Biochemist: The target is the bAvd-like domain-containing protein from Halomonadaceae.

Target sequence: MKEAPKRVQPLAIVERYDQAVAYLYPIIQNIPRRHGRYRDKLLDALFAVPGLIYTAAKSNQVSRIYHADAALAELRWLLRFAAAPAQKLITTHQHETASIHLAEVGKMVGAWINAKR

Starting minibinder sequence: DDDDEEEDEELLDLLEDMRDDVREKGAEDGVYAVDFEDEDGVILHAVADTEAGAERLLALLDAAIRRVRRRLRQ

Predicted structure:
Amino acid sequence: MKEAPKRVQPLAIVERYDQAVAYLYPIIQNIPRRHGRYRDKLLDALFAVPGLIYTAAKSNQVSRIYHADAALAELRWLLRFAAAPAQKLITTHQHETASIHLAEVGKMVGAWINAKR
Amino acid sequence: DDDDEEEDEELLDLLEDMRDDVREKGAEDGVYAVDFEDEDGVILHAVADTEAGAERLLALLDAAIRRVRRRLRQ
């Protein structure tokens, strides 16, 4: 996999996000069935991001990039909820690892916003 | 166990890569927003939107790296 260039490349953002999905998907699948509605919400949030990035790329509108950024923020919030002591649906290690993955994607999305301003 | 060590090695690589990037570039391109957990399970949120924010993120990355390295030495 080639390094993302310093300039914004929407495909590079999705490629980085693929790594976050590869890490998170099996973890989310292990969430117990009694939390099924939450697990489904989390999966929806996880899978929504690439479509938002592609839509933003096709539209060339900065407002669409903000939609992708907001979707990442929602995903981070859902993971904080899962990691919280009251729930403990994912481990501290899993939350930290996921947070780093998503932060890398978020940084790339933020750089894309800056380039379009 | 062996699975925990492998997971910690991966996390350490990710943390060190981010720390190196922040040291080199600061907040030059984009903004990191990262959640950390301390030893008590308290979630600490860092946003590198300013020089002060980047310094806070580096401090939290350093702390996380130390925690993971300590686990790997067991």

Structural biologist: All the structures and binding effects here are predictions, and none has been measured.

Biochemist: What does L14->T do in the binder's first helix?

Structural biologist: It is expected to hurt. Leucine lies against the target's I100 and H101, while the shorter threonine keeps only I100. Elsewhere, hydrogen bonds to the target's H93 and E104 disappear. The starting sequence remains the best design so far.

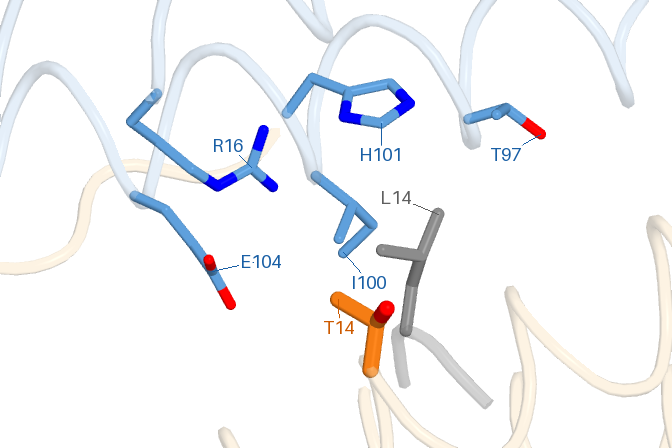
Binder mutation L14->T near target I100 and H101, with the old side chain gray, the new one orange and target residues blue. Here and below, any dashes link polar atoms that lie close in one sampled model; the discussion ignores those that don't recur across predictions.

Biochemist: And its neighbor, L15->D?

Structural biologist: The calculation strongly disfavors it. Leucine touches the target's I100, and a carboxylate is probably a poor partner for that hydrocarbon side chain. The variant has no reliable modelled placement, so its contacts are unknown.

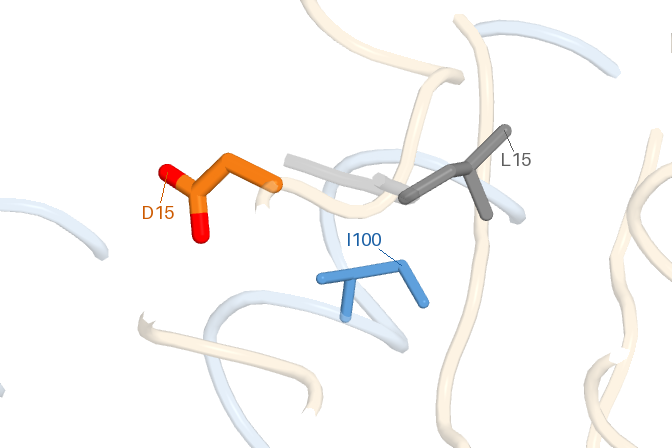
Binder mutation L15->D, overlaid on the earlier pose beside target I100.

Biochemist: How does the binder fare with L14->W?

Structural biologist: It ranks far lower. Tryptophan retains the target's I100 and H101 and even reaches its R16, but binder Y32 loses its hydrogen bond to target E104. The bulky ring may disturb the fit nearby.

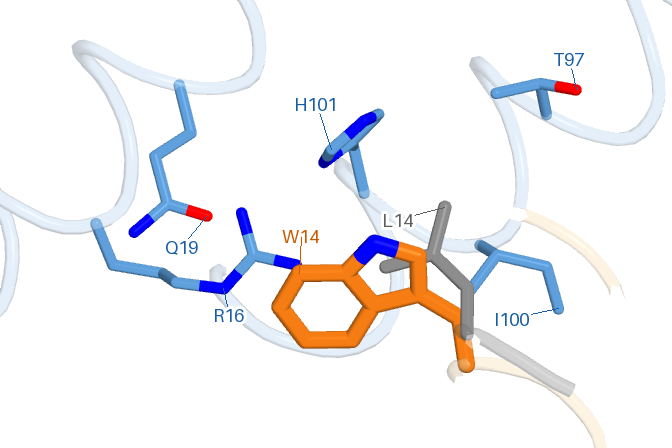
Binder mutation L14->W with target R16, I100 and H101.

Biochemist: What about E37->D, on the binder's first strand?

Structural biologist: That is predicted to impair binding severely. Glutamate rests against the target's T92 and hydrogen-bonds to it and to H95. Aspartate has the same charge and less reach, which may matter, but the complex is too uncertain to show what it touches.

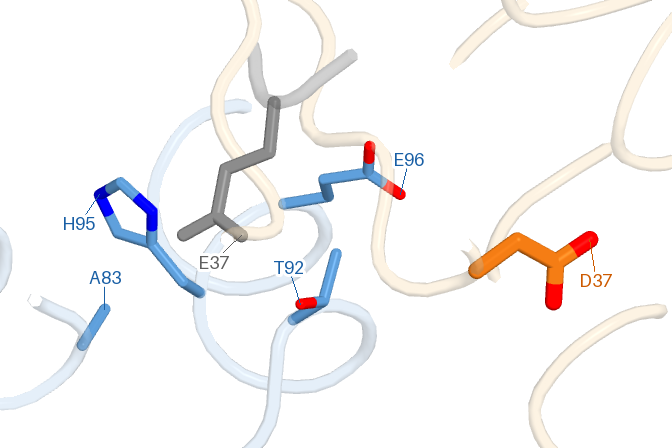
Binder mutation E37->D, overlaid on the earlier pose near target T92 and H95.

Biochemist: And E37->L at the same position?

Structural biologist: This one is expected to help. Leucine gives up the hydrogen bonds and instead nestles against the target's A83, T92 and H95, while binder I43 loses contact with H95. I infer that nonpolar packing is worth more here than those bonds. With L37 carried forward, this becomes the best design so far.

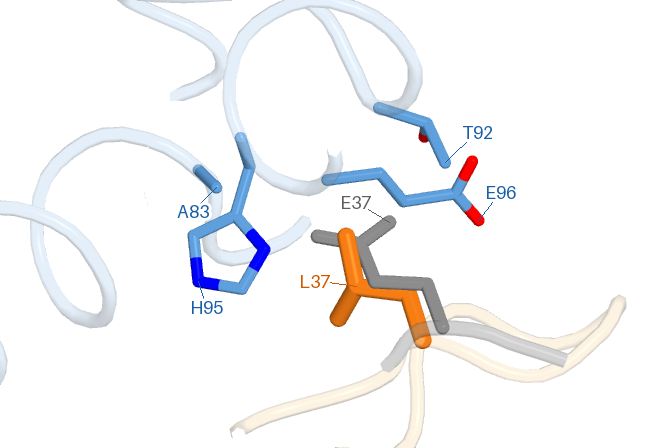
Binder mutation E37->L with target A83, T92 and H95.

Biochemist: On that background, what happens with L11->K in the first helix?

Structural biologist: It is predicted to destabilize the complex greatly. Leucine sits against the target's H93, E96 and T97. Lysine leaves H93, touches I100, forms a salt bridge with E96 and hydrogen-bonds to T97. Meanwhile binder L14 loses target H101 and binder M18 loses target I100, so the new polar contacts may come at the expense of packing along the helix.

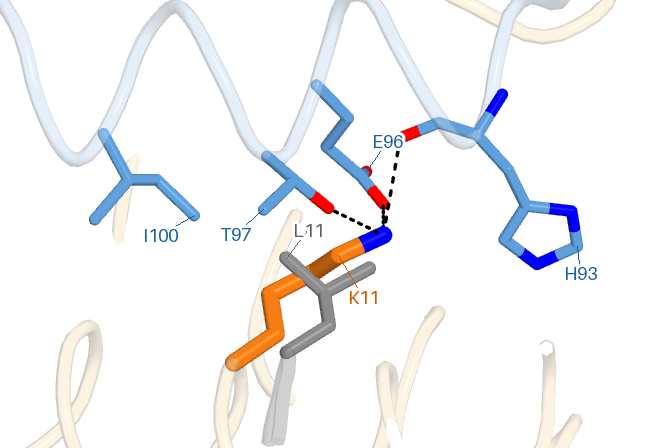
Binder mutation L11->K with target H93, E96, T97 and I100.

Biochemist: What does Y32->R do in the loop before the binder's first strand?

Structural biologist: The calculation strongly favors it. Tyrosine touches the target's A103, E104 and K107 and hydrogen-bonds to E104. Arginine lets go of A103 but forms a salt bridge with E104, and binder F36 gains contact with target E96 and S99. These gains apparently outweigh the costs: arginine lies near the positive K107, and binder D21 loses its salt bridge to that lysine and sits near the negative E104. The best design so far now carries R32 and L37.

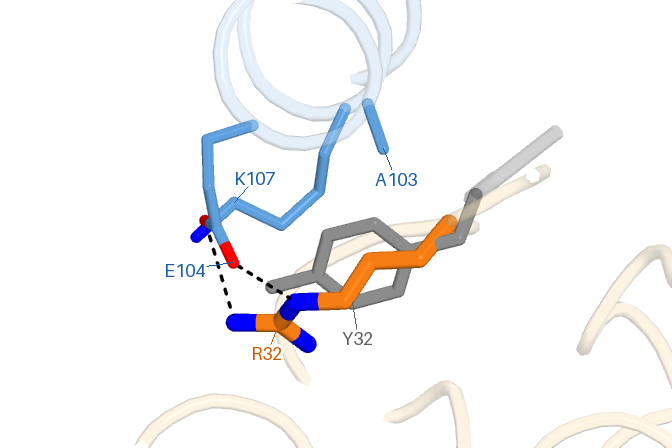
Binder mutation Y32->R with target A103, E104 and K107.

Biochemist: With both in place, how does L14->N do?

Structural biologist: It ranks much lower. Where leucine covers the target's I100 and H101, asparagine only grazes I100. Binder D21 regains its salt bridge to target K107, but that evidently does not compensate. Taken with threonine and tryptophan, this suggests the position suits a medium-sized hydrophobic side chain.

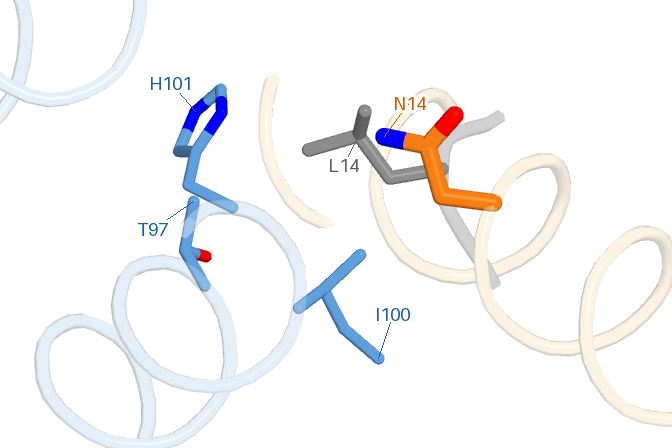
Binder mutation L14->N with target I100 and H101.

Biochemist: What about L37->V in the binder?

Structural biologist: A large loss in binding is predicted. In the best design so far, leucine contacts the target's R80, A83 and H95. Valine instead touches T92 and makes a backbone hydrogen bond to E96, and binder F36 comes away from target E96 and S99. Being nonpolar seems insufficient without leucine's length and shape.

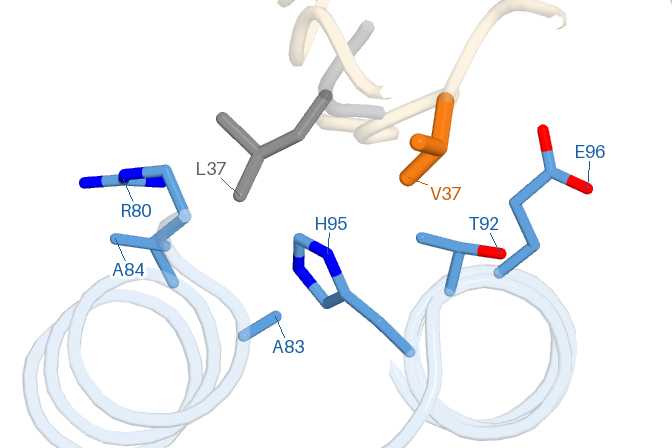
Binder mutation L37->V with target R80, A83, T92, H95 and E96.

Biochemist: And M18->N, in the first helix?

Structural biologist: It is expected to hurt badly. Methionine lies across the target's I100 and E104, and a short polar amide probably cannot replace that long, flexible side chain. The calculation finds no dependable binding arrangement to check this against.

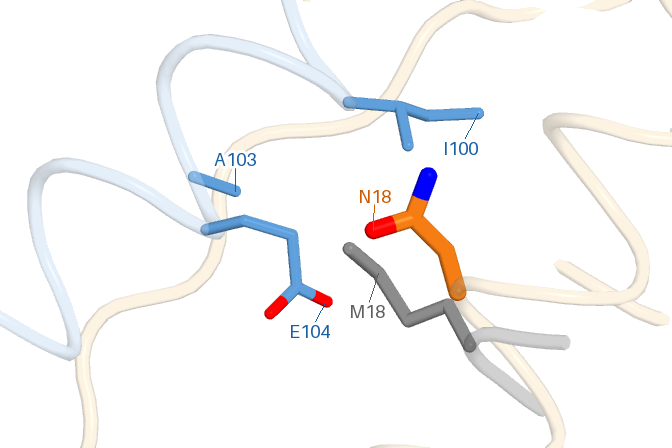
Binder mutation M18->N, overlaid on the earlier pose near target I100 and E104.

Biochemist: How does D29->W fare in the binder's loop?

Structural biologist: It is heavily disfavored by the calculation. Aspartate forms a salt bridge with the target's K107, whereas tryptophan only leans against it. Binder R32 also loses its salt bridge to target E104. Although binder D21 pairs with K107 again, the loop's own charge pairs appear to matter more.

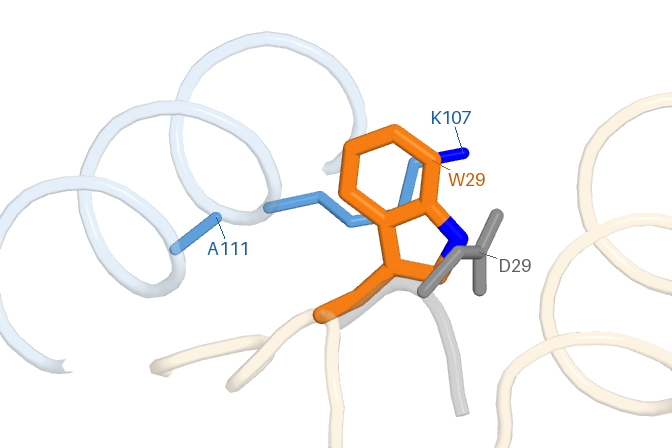
Binder mutation D29->W with target K107 and A111.

Biochemist: What happens with D35->F on the first strand?

Structural biologist: The design ranks far lower. Aspartate makes a salt bridge with the target's R80, while phenylalanine merely brushes S99. The binder shifts position, and its D29 loses the salt bridge to target K107. The pairing with R80 plausibly helps hold the strand in place.

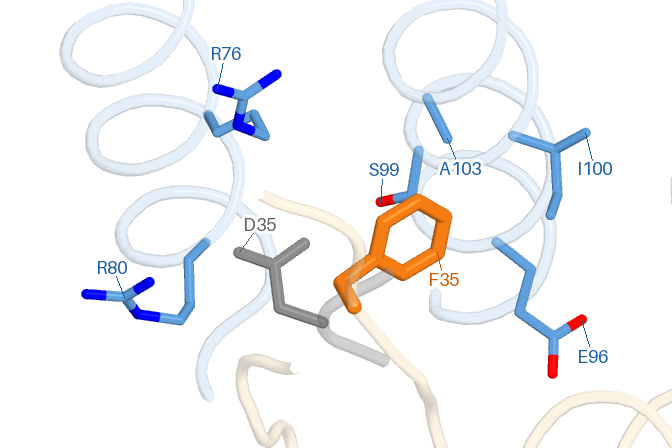
Binder mutation D35->F with target R80 and S99.

Biochemist: And next door, F36->H?

Structural biologist: That is predicted to destabilize the complex sharply. Phenylalanine rests on the target's E96, S99 and I100, and histidine's smaller, more polar ring may cover them poorly. This is tentative, because the variant cannot be placed on the target with confidence.

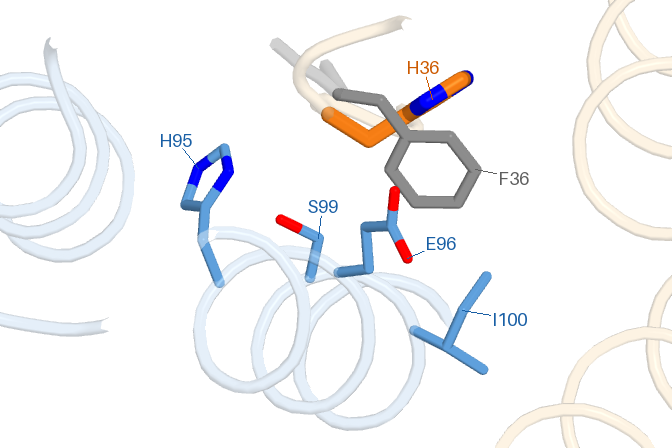
Binder mutation F36->H with target E96, S99 and I100.

Biochemist: What does L11->Q do in the binder?

Structural biologist: The calculation disfavors it by a wide margin. Glutamine hydrogen-bonds to the target's H93, E96 and T97, the same residues that leucine lies against. However, binder L14 loses target I100, and binder D29 loses its salt bridge to target K107. As with lysine, polar bonds seem a poor exchange for leucine's fit.

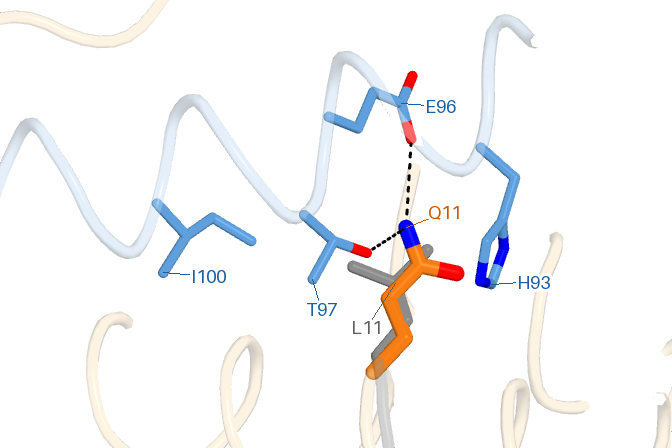
Binder mutation L11->Q with target H93, E96 and T97.

Biochemist: How about L37->R on the strand?

Structural biologist: Binding is predicted to be greatly impaired. Arginine would bring a positive charge to the spot where leucine meets the target's R80, A83 and H95. Repulsion from R80 or crowding is possible, but there is no trustworthy model of the complex to show either.

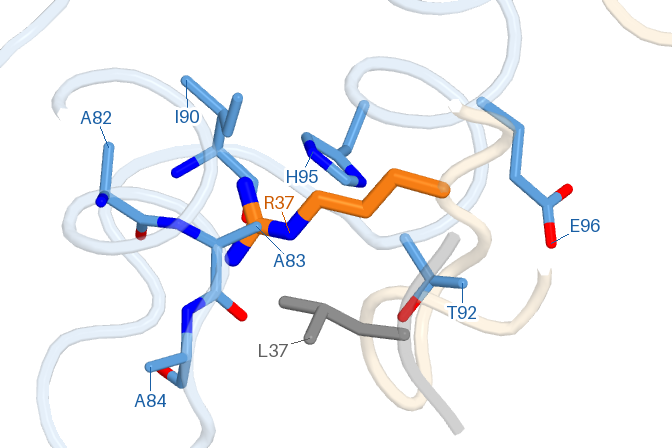
Binder mutation L37->R, overlaid on the earlier pose near target A83, T92 and H95.

Biochemist: And L11->N in the first helix?

Structural biologist: It ranks much lower. Asparagine hydrogen-bonds to the target's T97 and touches I100, but drops leucine's contacts with H93 and E96. Binder L14 loses target H101, and binder D8 ends up near the similarly charged target E96. Each polar replacement at position 11 loosens L14's contacts, suggesting that these leucines seat the helix together.

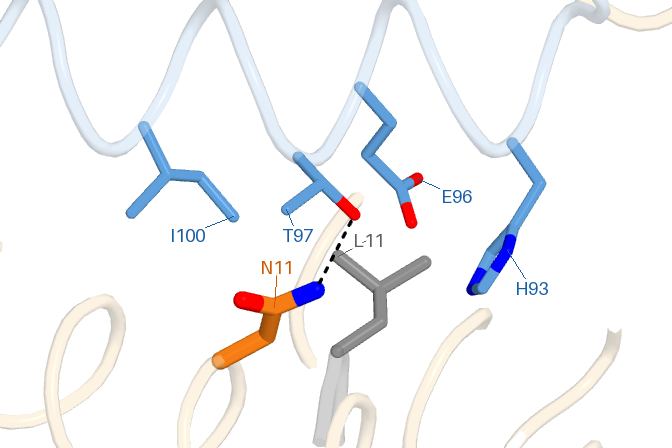
Binder mutation L11->N with target H93, E96, T97 and I100.

Biochemist: Which design comes out best overall?

Structural biologist: The one with E37->L and Y32->R. It ranks far higher than the starting design, and its interface is predicted with confidence.

Final sequence: DDDDEEEDEELLDLLEDMRDDVREKGAEDGVRAVDFLDEDGVILHAVADTEAGAERLLALLDAAIRRVRRRLRQ

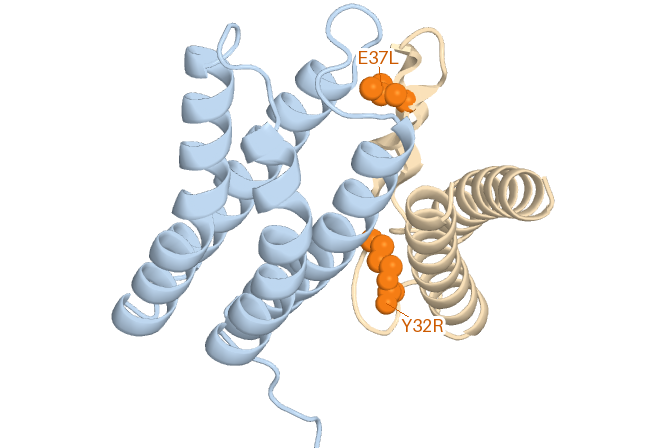
The whole final complex, with the target pale blue, the binder pale orange and the side chains changed by E37->L and Y32->R as orange spheres.

Biochemist: So what does this target want from a binder?

Structural biologist: The predictions favor a hydrophobic core on the target's helical surface around I100. The binder supplies it with L11, L14, L15 and M18 from its first helix and F36 from its first strand. Beside these, binder position 37 does best with leucine, against target R80, A83 and H95.

Around that core, the predictions favor complementary charges: binder R32 with target E104, binder D29 with target K107, and binder D35 with target R80. Binder R67 also pairs with target E96, and binder E7 and D8 hydrogen-bond to target H93, though no mutation tests those positions.

The predictions argue against polar or charged replacements in the core, even ones that add hydrogen bonds, and against trading the aspartates at binder positions 29 and 35 for aromatic rings. Size appears to matter too, since tryptophan at binder position 14 and valine at 37 both rank far below leucine.